The antibody Fv described here covers a patch of a tautomerase family protein from Pseudomonadota, where parts of two helices meet the end of a strand and several loops. All structures and binding outcomes below come from computation, not measurement.

Target: MPLVRIDLHAATTDAFRATVGDVIYDAMRATLNVPEDDRFQVFHQHSSSELMLDPTYLGIARSEACLVIQVTLSTGRTVAMKQAFYKAVADGLHQRLDLRREDVFISLVEVAKENWSFGNGIAQYVDPA

Starting design: VH: QVQLVQSGGGLVKPGGSLRLSCAASGFTISKAFMSWIRQAPGKGLEWVSDISSKSGSTEYADFVKGRLTISRDNVKNSMYLHMNSLRVEDTAVYYCARDLALYWVWGQGTLVTVSA VL: EIVMTQSPGTLSLSPGETATLSCRASQMSIINFVAWYQQRRGQAPRLLIYGRGKRFTDTPDRFRGSGSGTDFILTISRLEPEDFAVYYCQYTYRIPLTFGQGTKLEIK

Folding the sequences together gives this model.
């Protein structure tokens, strides 16, 4: 069950954000064993003072078009799967939206089963005692 | 192949009504972001309205609010612009378009003439 | 809201010459999503250039898009008779989507 948070600069269209979401979801399906109909995505648009990214960290020149993508997911994916995911997202966004690969920032946060509550105040992934 | 085929225009008197149609092929219209644009004779392009694929929510330019309504019919794979209380200044070629984020794919246009 | 202002309003040139069409956004564009359309008399707009200056399918290589910040340029080299038309820029980044008022490229 991945939860995706996408942070970007303000003034994007619905079509742009939908395409970003589609690329990310397709990449999860292809590389992270995410099943159909398991798609949770939160978009947040920021002013320039609310999204401040180092323009050259690790020698990567970032523009104001940089997307910050955080995926919270259960443990168990391999390094190779994660590397394939990063590549699939960057390539897909470049192909579909002409977004520079330097402008795709991804962070993964792995969590245990007990760290999820999908509603009703219950930890749905915890086995009954 | 993606295509948008328009129909439903014509001549109408001020205060009258028309329904413009935009039939889609090569994609599912209920999953698309669609727009209406108009162009008065000898003038530039002017955005009229949008319909969002996800929420079905609609947006309208201020000059048409309350008079024009965008809708879609998933069975016929078509979008409509319902036009009421038409004014002479609404005379234009009306285009439907699919928003693909970086650019649009356009229908052929439909002339609406509002004249006494 | 972003307003797209095109200049000149009319450009009179001869076949074989080079046309330079300008489009200015009223605010700094965070993402350079400017599309250029050609509209011949009686026809729907035809996409030429999108994104960061990419040519659309079947757009001749004599059409080149460029620019950054608020200033965008369409350059048409070696003008052919069919290139004499009205050209629109479109800002595709924000709702409501906005168009420039057009530049008419006419034969001298």
């Amino acid at each position: 069950m991945p939860l995706v948070r996408i942070d970007l600069h303000a003034a994007t269209t619905d079509a742009f954000r939908a395409t970003v979401g589609d690329v990310i979801y397709d990449a999860m399906r292809a590389t992270l064993n995410v099943p159909e109909d398991d798609r949770f995505q939160v978009f947040h648009q920021h002013s320039s003072s609310e999204l401040m990214l180092d323009p050259t960290y690790l020698g990567i020149a970032r523009s104001e078009a940089c997307l910050v993508i955080q995926v919270t997911l259960s443990t168990g994916r391999t390094v190779a799967m994660k590397q394939a995911f990063y590549k699939a997202v960057a390539d897909g966004l470049h192909q579909r939206l002409d977004l520079r690969r330097e402008d795709v920032f991804i962070s993964l946060v792995e969590v245990a089963k007990e760290n999820w509550s999908f509603g009703n105040g219950i930890a749905q992934y915890v086995d009954p005692a | 192949q993606v295509q948008l085929v328009q129909s439903g225009g014509g001549l109408v008197k001020p205060g009258g009504s028309l329904r413009l149609s935009c039939a889609a092929s090569g994609f599912t219209i209920s999953k698309a972001f669609m727009s209406w644009i108009r162009q008065a004779p000898g003038k530039g392009l002017e955005w009229v309205s949008d319909i969002s694929s996800k929420s079905g929510s609609t947006e309208y330019a201020d000059f048409v609010k309350g008079r024009l309504t965008i809708s879609r019919d998933n069975v016929k794979n078509s979008m409509y612009l319902h036009m009421n209380s038409l004014r002479v200044e609404d005379t234009a070629v009306y285009y439907c378009a699919r928003d693909l984020a970086l650019y649009w794919v356009w229908g052929q246009g439909t002339l609406v003439t509002v004249s006494a | 809201e972003i307003v797209m202002t095109q200049s000149p309003g009319t450009l009179s040139l001869s076949p074989g010459e080079t046309a330079t069409l300008s489009c200015r956004a009223s605010q700094m564009s965070i993402i350079n999503f400017v599309a250029w359309y050609q509209q011949r008399r009686g026809q729907a707009p035809r996409l030429l250039i999108y994104g960061r200056g990419k040519r659309f399918t079947d757009t001749p290589d004599r059409f080149r898009g460029s620019g950054s910040g608020t200033d965008f340029i369409l350059t048409i080299s070696r003008l052919e008779p069919e290139d004499f038309a009205v050209y629109y820029c479109q800002y595709t980044y924000r709702i409501p989507l906005t168009f420039g008022q057009g530049t008419k490229l006419e034969i001298k």

Numbering is sequential along each chain and follows no antibody scheme. Initially, the heavy chain lies over the target's helical residues D14, A15, F16, A18 and L97 and the adjacent D98. The light chain meets target H9, A11 to T13, F16, E64, A65, D98 and R100. Each mutant is made from the best design so far, called the baseline.

The first mutant carries light-chain Y93I and R94M in CDR-L3. The tyrosine rests against target A11 and T12 and shares a backbone hydrogen bond with T13, while the arginine touches A11. This mutant's predicted affinity rises above that of the starting design, and it becomes the baseline. The isoleucine keeps the hydrogen bond and reaches target F16, the methionine covers A11 and T12, and light-chain I95 gains contact with target A11. Aliphatic side chains may suit this largely nonpolar surface, though neither substitution can be credited alone.

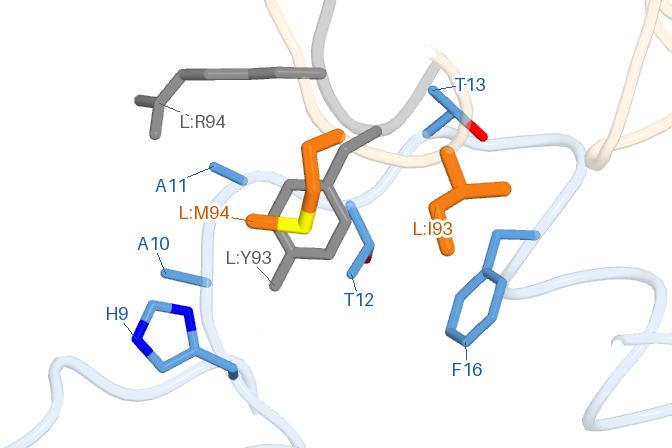
Light-chain Y93I and R94M near target A11, T12, T13 and F16, with old side chains gray, new ones orange and target residues blue. These views use one predicted model apiece and draw its polar contacts as dashes; a bond that most other predictions lack is treated as absent in the text.

The second mutant combines heavy-chain D99W and L102D with light-chain I30M and R52E. The heavy-chain residues touch target A15 and L97, respectively. The isoleucine meets target H9, E64 and A65, and the arginine hydrogen-bonds to D98 and lies against R100. Set against the baseline, its computed binding is far inferior. No reliable pose emerges. Carboxylates beside target L97 and D98 are plausible liabilities, as is the tryptophan's bulk.

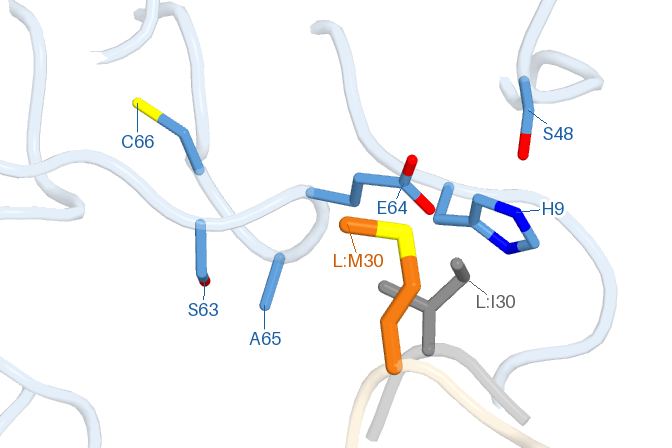
Light-chain I30M, overlaid on the baseline pose, near target H9, E64 and A65.

Heavy-chain F33M replaces the CDR-H1 ring that lies across target D14, A15 and A18. By the model's reckoning, this mutant is a far weaker binder than the baseline. It cannot be placed with confidence, suggesting that a flexible side chain is a poor replacement for a flat ring against this helix.

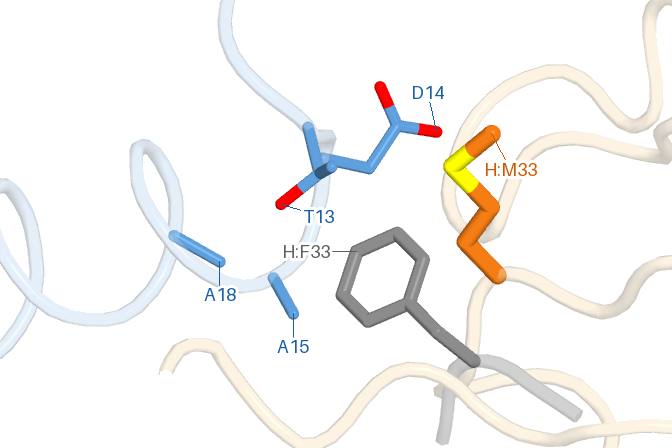
Heavy-chain F33M beside target D14, A15 and A18.

The fourth mutant carries light-chain R52D, I93L, M94R and I95L. The arginine engages target D98 and R100, while the three CDR-L3 residues cover A11 to T13 and F16. Predicted affinity sinks below the baseline. The aspartate keeps a backbone hydrogen bond to target D98 but brings a like charge close to it, and light-chain L93 loses the bond to target T13. Both could contribute, as could thinner packing on target A11 and T12.

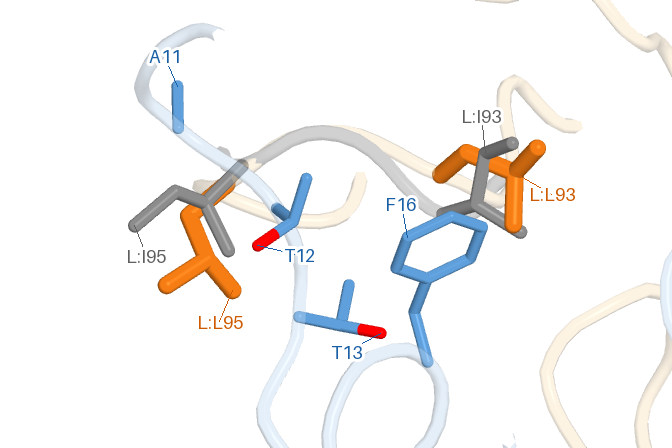
Light-chain I95L and I93L with target A11, T12, T13 and F16.

Heavy-chain L102W enlarges the CDR-H3 residue that touches target L97. Compared with the baseline, modelled binding is far inferior. No dependable complex is obtained, perhaps because the indole cannot fit where the leucine sits.

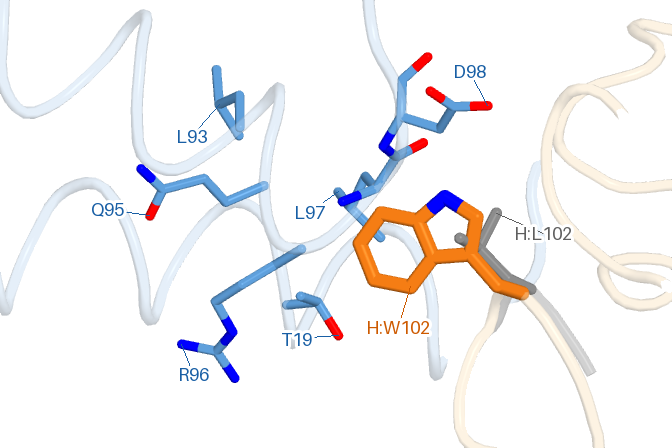
Heavy-chain L102W, overlaid on the baseline pose, near target R96, L97 and D98.

Light-chain I93F and M94R replace the isoleucine that engages target T13 and F16 and the methionine over A11 and T12. The model rates this mutant a weaker binder than the baseline. The phenylalanine lies on target A11 and T12, as the original tyrosine does, without the F16 contact or T13 bond, and the arginine touches only A11. Light-chain F33 and I95 also lose packing on target D98 and A11, respectively. A ring here appears to point away from target F16.

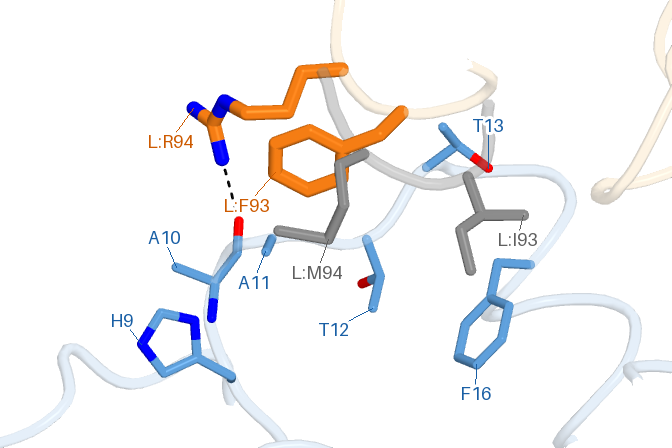
Light-chain I93F and M94R with target A11, T12, T13 and F16.

The seventh mutant joins heavy-chain D99G and A101T, both at contacts with target A15, to light-chain I30L and I95H. Light-chain I30 meets target H9, E64 and A65, while light-chain I95 touches target A11 and T13 and pairs with the A11 backbone. Expected affinity falls far below the baseline. Without a trustworthy pose the cause is unresolved, although crowding at target A15 or a looser CDR-H3 is conceivable.

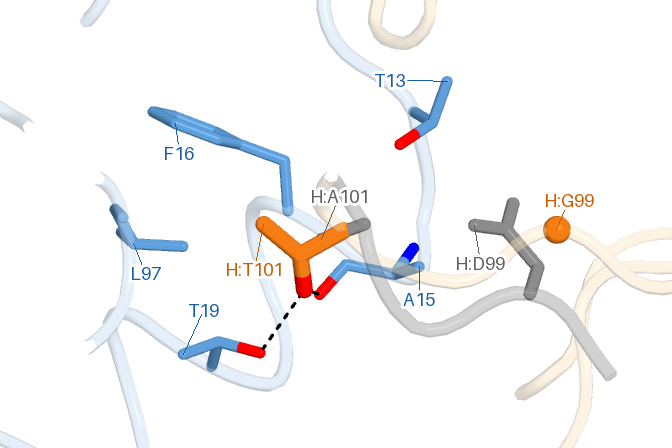
Heavy-chain A101T and D99G near target A15 and F16.

Heavy-chain D99P and light-chain I30F alter the contact with target A15 and that with H9, E64 and A65, respectively. Against the baseline, computed binding proves far inferior. The model settles on no clear arrangement. Proline may distort CDR-H3, or phenylalanine may crowd CDR-L1.

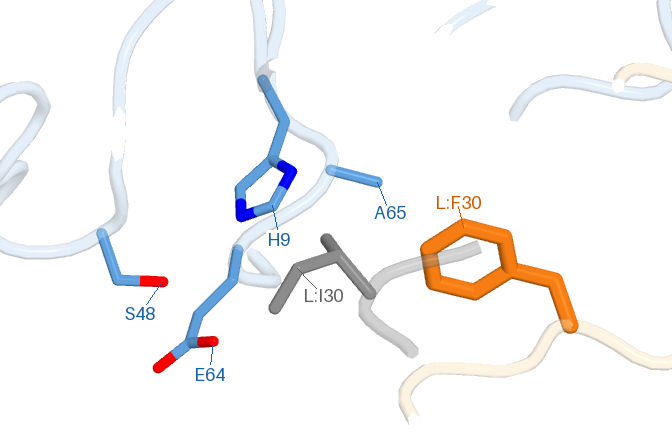
Light-chain I30F, overlaid on the baseline pose, near target H9, E64 and A65.

The ninth mutant carries heavy-chain F33A and D99S with light-chain I31P and I93K. The heavy-chain pair covers target D14, A15 and A18, the first isoleucine touches A65, and the second engages T13 and F16. By the model's estimate, it is a much weaker binder than the baseline. Its placement is uncertain. Losing the ring is a likely factor, given the result for heavy-chain F33M, but the other substitutions may add to the cost.

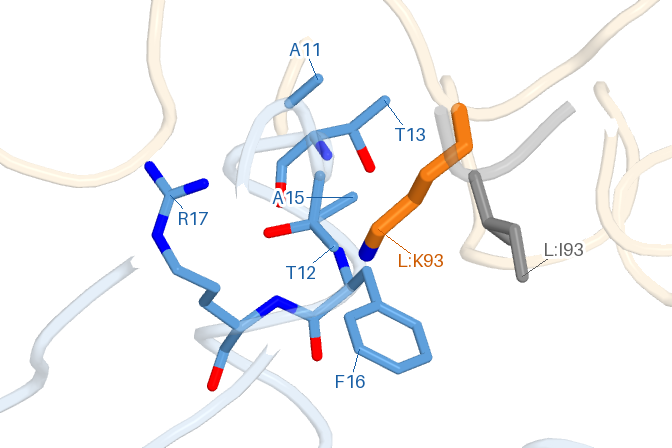
Light-chain I93K, overlaid on the baseline pose, near target T13 and F16.

Heavy-chain F33H changes the ring over target D14, A15 and A18, and is paired with light-chain I31Y at the contact with target A65. Predicted affinity stays about level with the baseline, which is retained. The histidine holds target D14 and A15 but loses A18, while the tyrosine spreads across T12, F16, A65 and L99. Histidine may preserve enough flat surface to be tolerated, though opposing effects could also cancel.

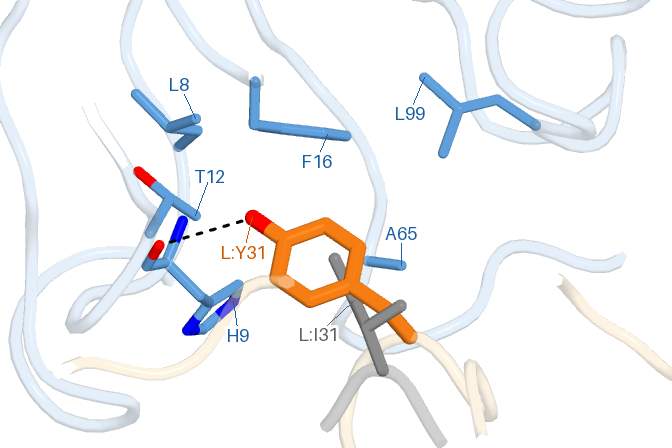
Light-chain I31Y among target T12, F16, A65 and L99.

The eleventh mutant carries light-chain I30A, R52S, M94R and I95L. The first two positions meet target H9, E64 and A65, and D98 and R100, respectively, and the others cover A11 to T13. Its modelled binding is essentially indistinguishable from the baseline, so nothing is carried forward. The serine hydrogen-bonds to target D98, and the new arginine to H9 and the A10 backbone. These bonds may offset lost packing on target T12, T13 and R100, but the individual effects cannot be separated.

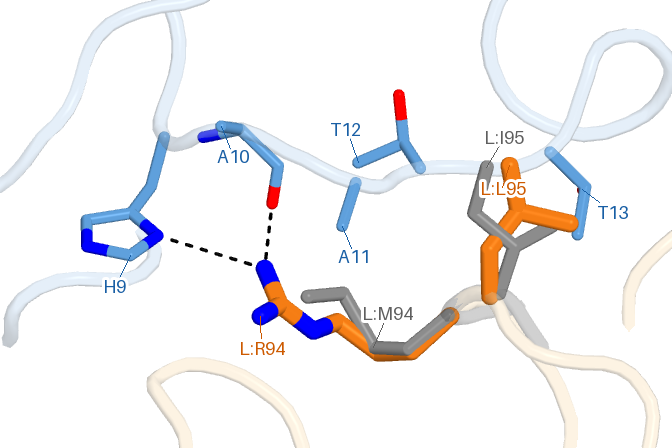
Light-chain M94R and I95L along target H9 to T13.

Light-chain I30V shortens the side chain facing target H9, E64 and A65 by one carbon. The model judges this mutant about as good a binder as the baseline, which stays in place. Valine keeps target H9 and E64 and gives up A65, so that contact seems dispensable.

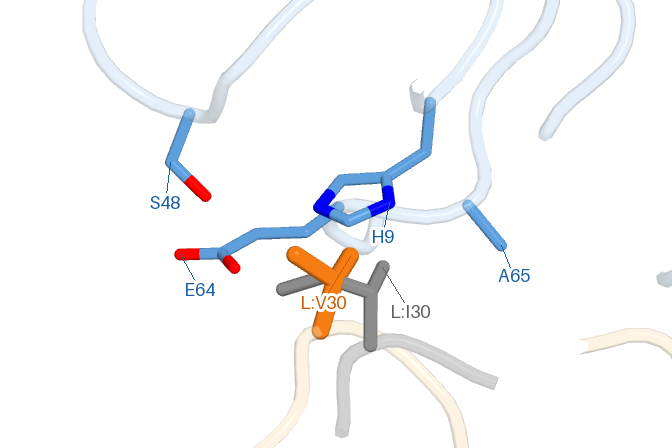
Light-chain I30V near target H9, E64 and A65.

Light-chain I30A cuts the same isoleucine, against target H9, E64 and A65, down to a methyl group. Predicted affinity climbs above the baseline, and the substitution is kept. Alanine touches the same residues as valine, but neighbouring light-chain I31 now reaches target F16. Removing the branched side chain may let CDR-L1 settle more favorably, a benefit presumably masked by the other substitutions in the eleventh mutant.

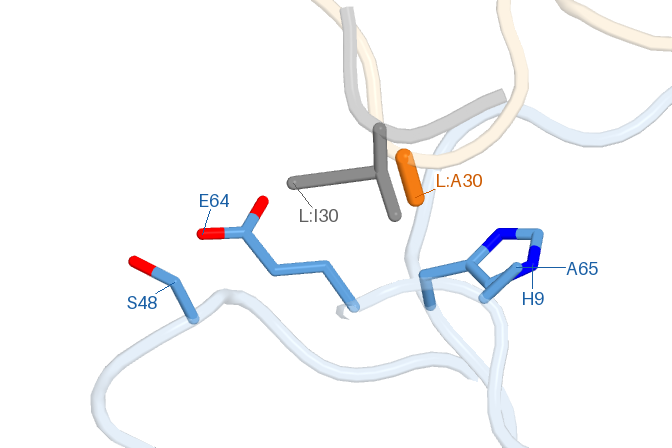
Light-chain I30A near target H9, E64 and A65.

Light-chain I31Y, on its own, replaces the isoleucine that now touches target F16 and A65. Set against the baseline, its computed binding is about the same, and it is not adopted. The tyrosine adds contact with target T12 and a hydrogen bond to the H9 backbone, and light-chain F33 reaches target L99. Light-chain M94 loses target T12, however, so some packing may simply be redistributed.

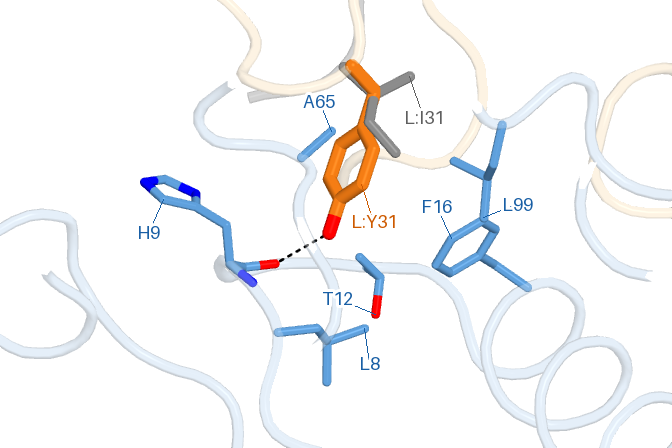
Light-chain I31Y among target H9, T12, F16 and A65.

The fifteenth mutant combines heavy-chain S52R with light-chain I31Y, I95H and L97Q. The CDR-H2 serine only grazes target D14. Light-chain I31 touches target F16 and A65, light-chain I95 covers target A11 to T13 and bonds to the A11 backbone, and light-chain L97 meets target T13. By the model's reckoning, this mutant is a stronger binder than the baseline, and all four substitutions are kept. The arginine forms a salt bridge with target D14, and the tyrosine bonds to the H9 backbone while nestling among H9, T12, F16, A65 and L99. Light-chain F33 gains target F16 and L99, whereas light-chain M94 loses target T12. The histidine has no stable contact, and the glutamine only brushes target T13. Since light-chain I31Y alone is neutral, the salt bridge is an attractive explanation, but no mutant isolates it.

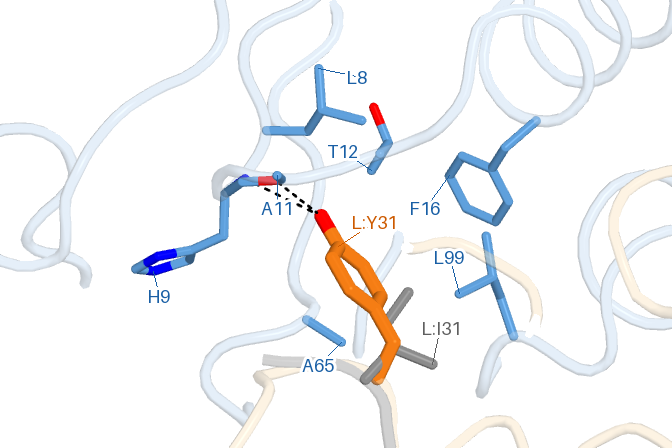
Light-chain I31Y among target H9, T12, F16, A65 and L99.

Heavy-chain F33Y and L102V are next combined with light-chain K54N and T92H. The phenylalanine covers target D14, A15 and A18, the leucine touches L97, the lysine lies against D98, and the threonine skims T13. Predicted affinity drops far below the baseline. The heavy-chain contacts persist, the asparagine hydrogen-bonds to target D98, and the histidine remains marginal, so the contacts do not explain the loss.

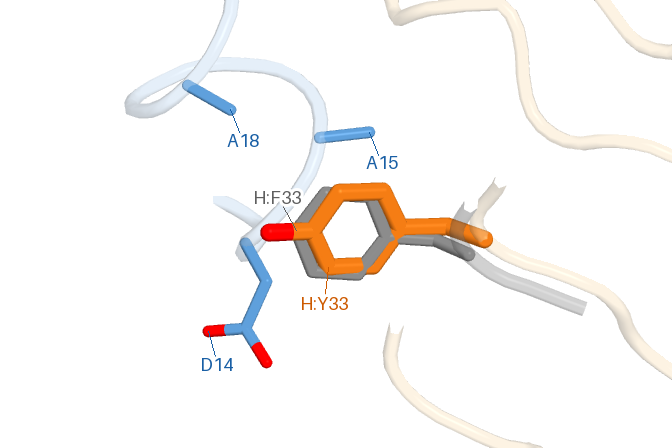
Heavy-chain F33Y beside target D14, A15 and A18.

The best design is the fifteenth mutant, which carries heavy-chain S52R and light-chain I30A, I31Y, Y93I, R94M, I95H and L97Q. It is predicted to bind far better than the starting design, and its interface is modelled with moderate confidence.

Final design: VH: QVQLVQSGGGLVKPGGSLRLSCAASGFTISKAFMSWIRQAPGKGLEWVSDIRSKSGSTEYADFVKGRLTISRDNVKNSMYLHMNSLRVEDTAVYYCARDLALYWVWGQGTLVTVSA VL: EIVMTQSPGTLSLSPGETATLSCRASQMSAYNFVAWYQQRRGQAPRLLIYGRGKRFTDTPDRFRGSGSGTDFILTISRLEPEDFAVYYCQYTIMHPQTFGQGTKLEIK

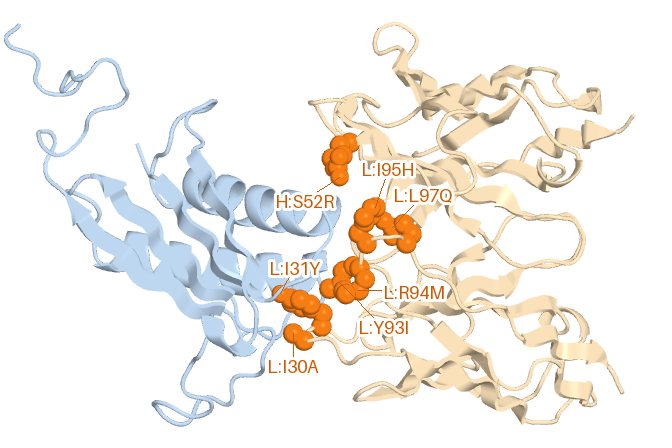
The final complex, with the target pale blue, the antibody pale orange and side chains that differ from the start shown as orange spheres.

On the target's helices, the predictions favor a flat ring at heavy-chain 33, preferably phenylalanine, over target D14, A15 and A18, and leucine at heavy-chain 102 against target L97. Methionine at the former and tryptophan at the latter are each strongly disfavored. Heavy-chain D99 and A101 are best left beside target A15, although they are varied only in combinations. Arginine at heavy-chain 52 complements target D14 and may be beneficial.

On the light chain, the predictions favor alanine at position 30, and isoleucine at 93 with methionine at 94, an arrangement that reaches target F16 and keeps the backbone bond to T13. Tyrosine fits at light-chain 31 but brings no predicted gain alone. Near target D98, they favor keeping light-chain R52 and K54 and avoiding acidic residues, again on evidence from combined substitutions. Overall, they favor closely fitted nonpolar packing around target A15 and F16, flanked by complementary charges, over added bulk or extra contacts alone.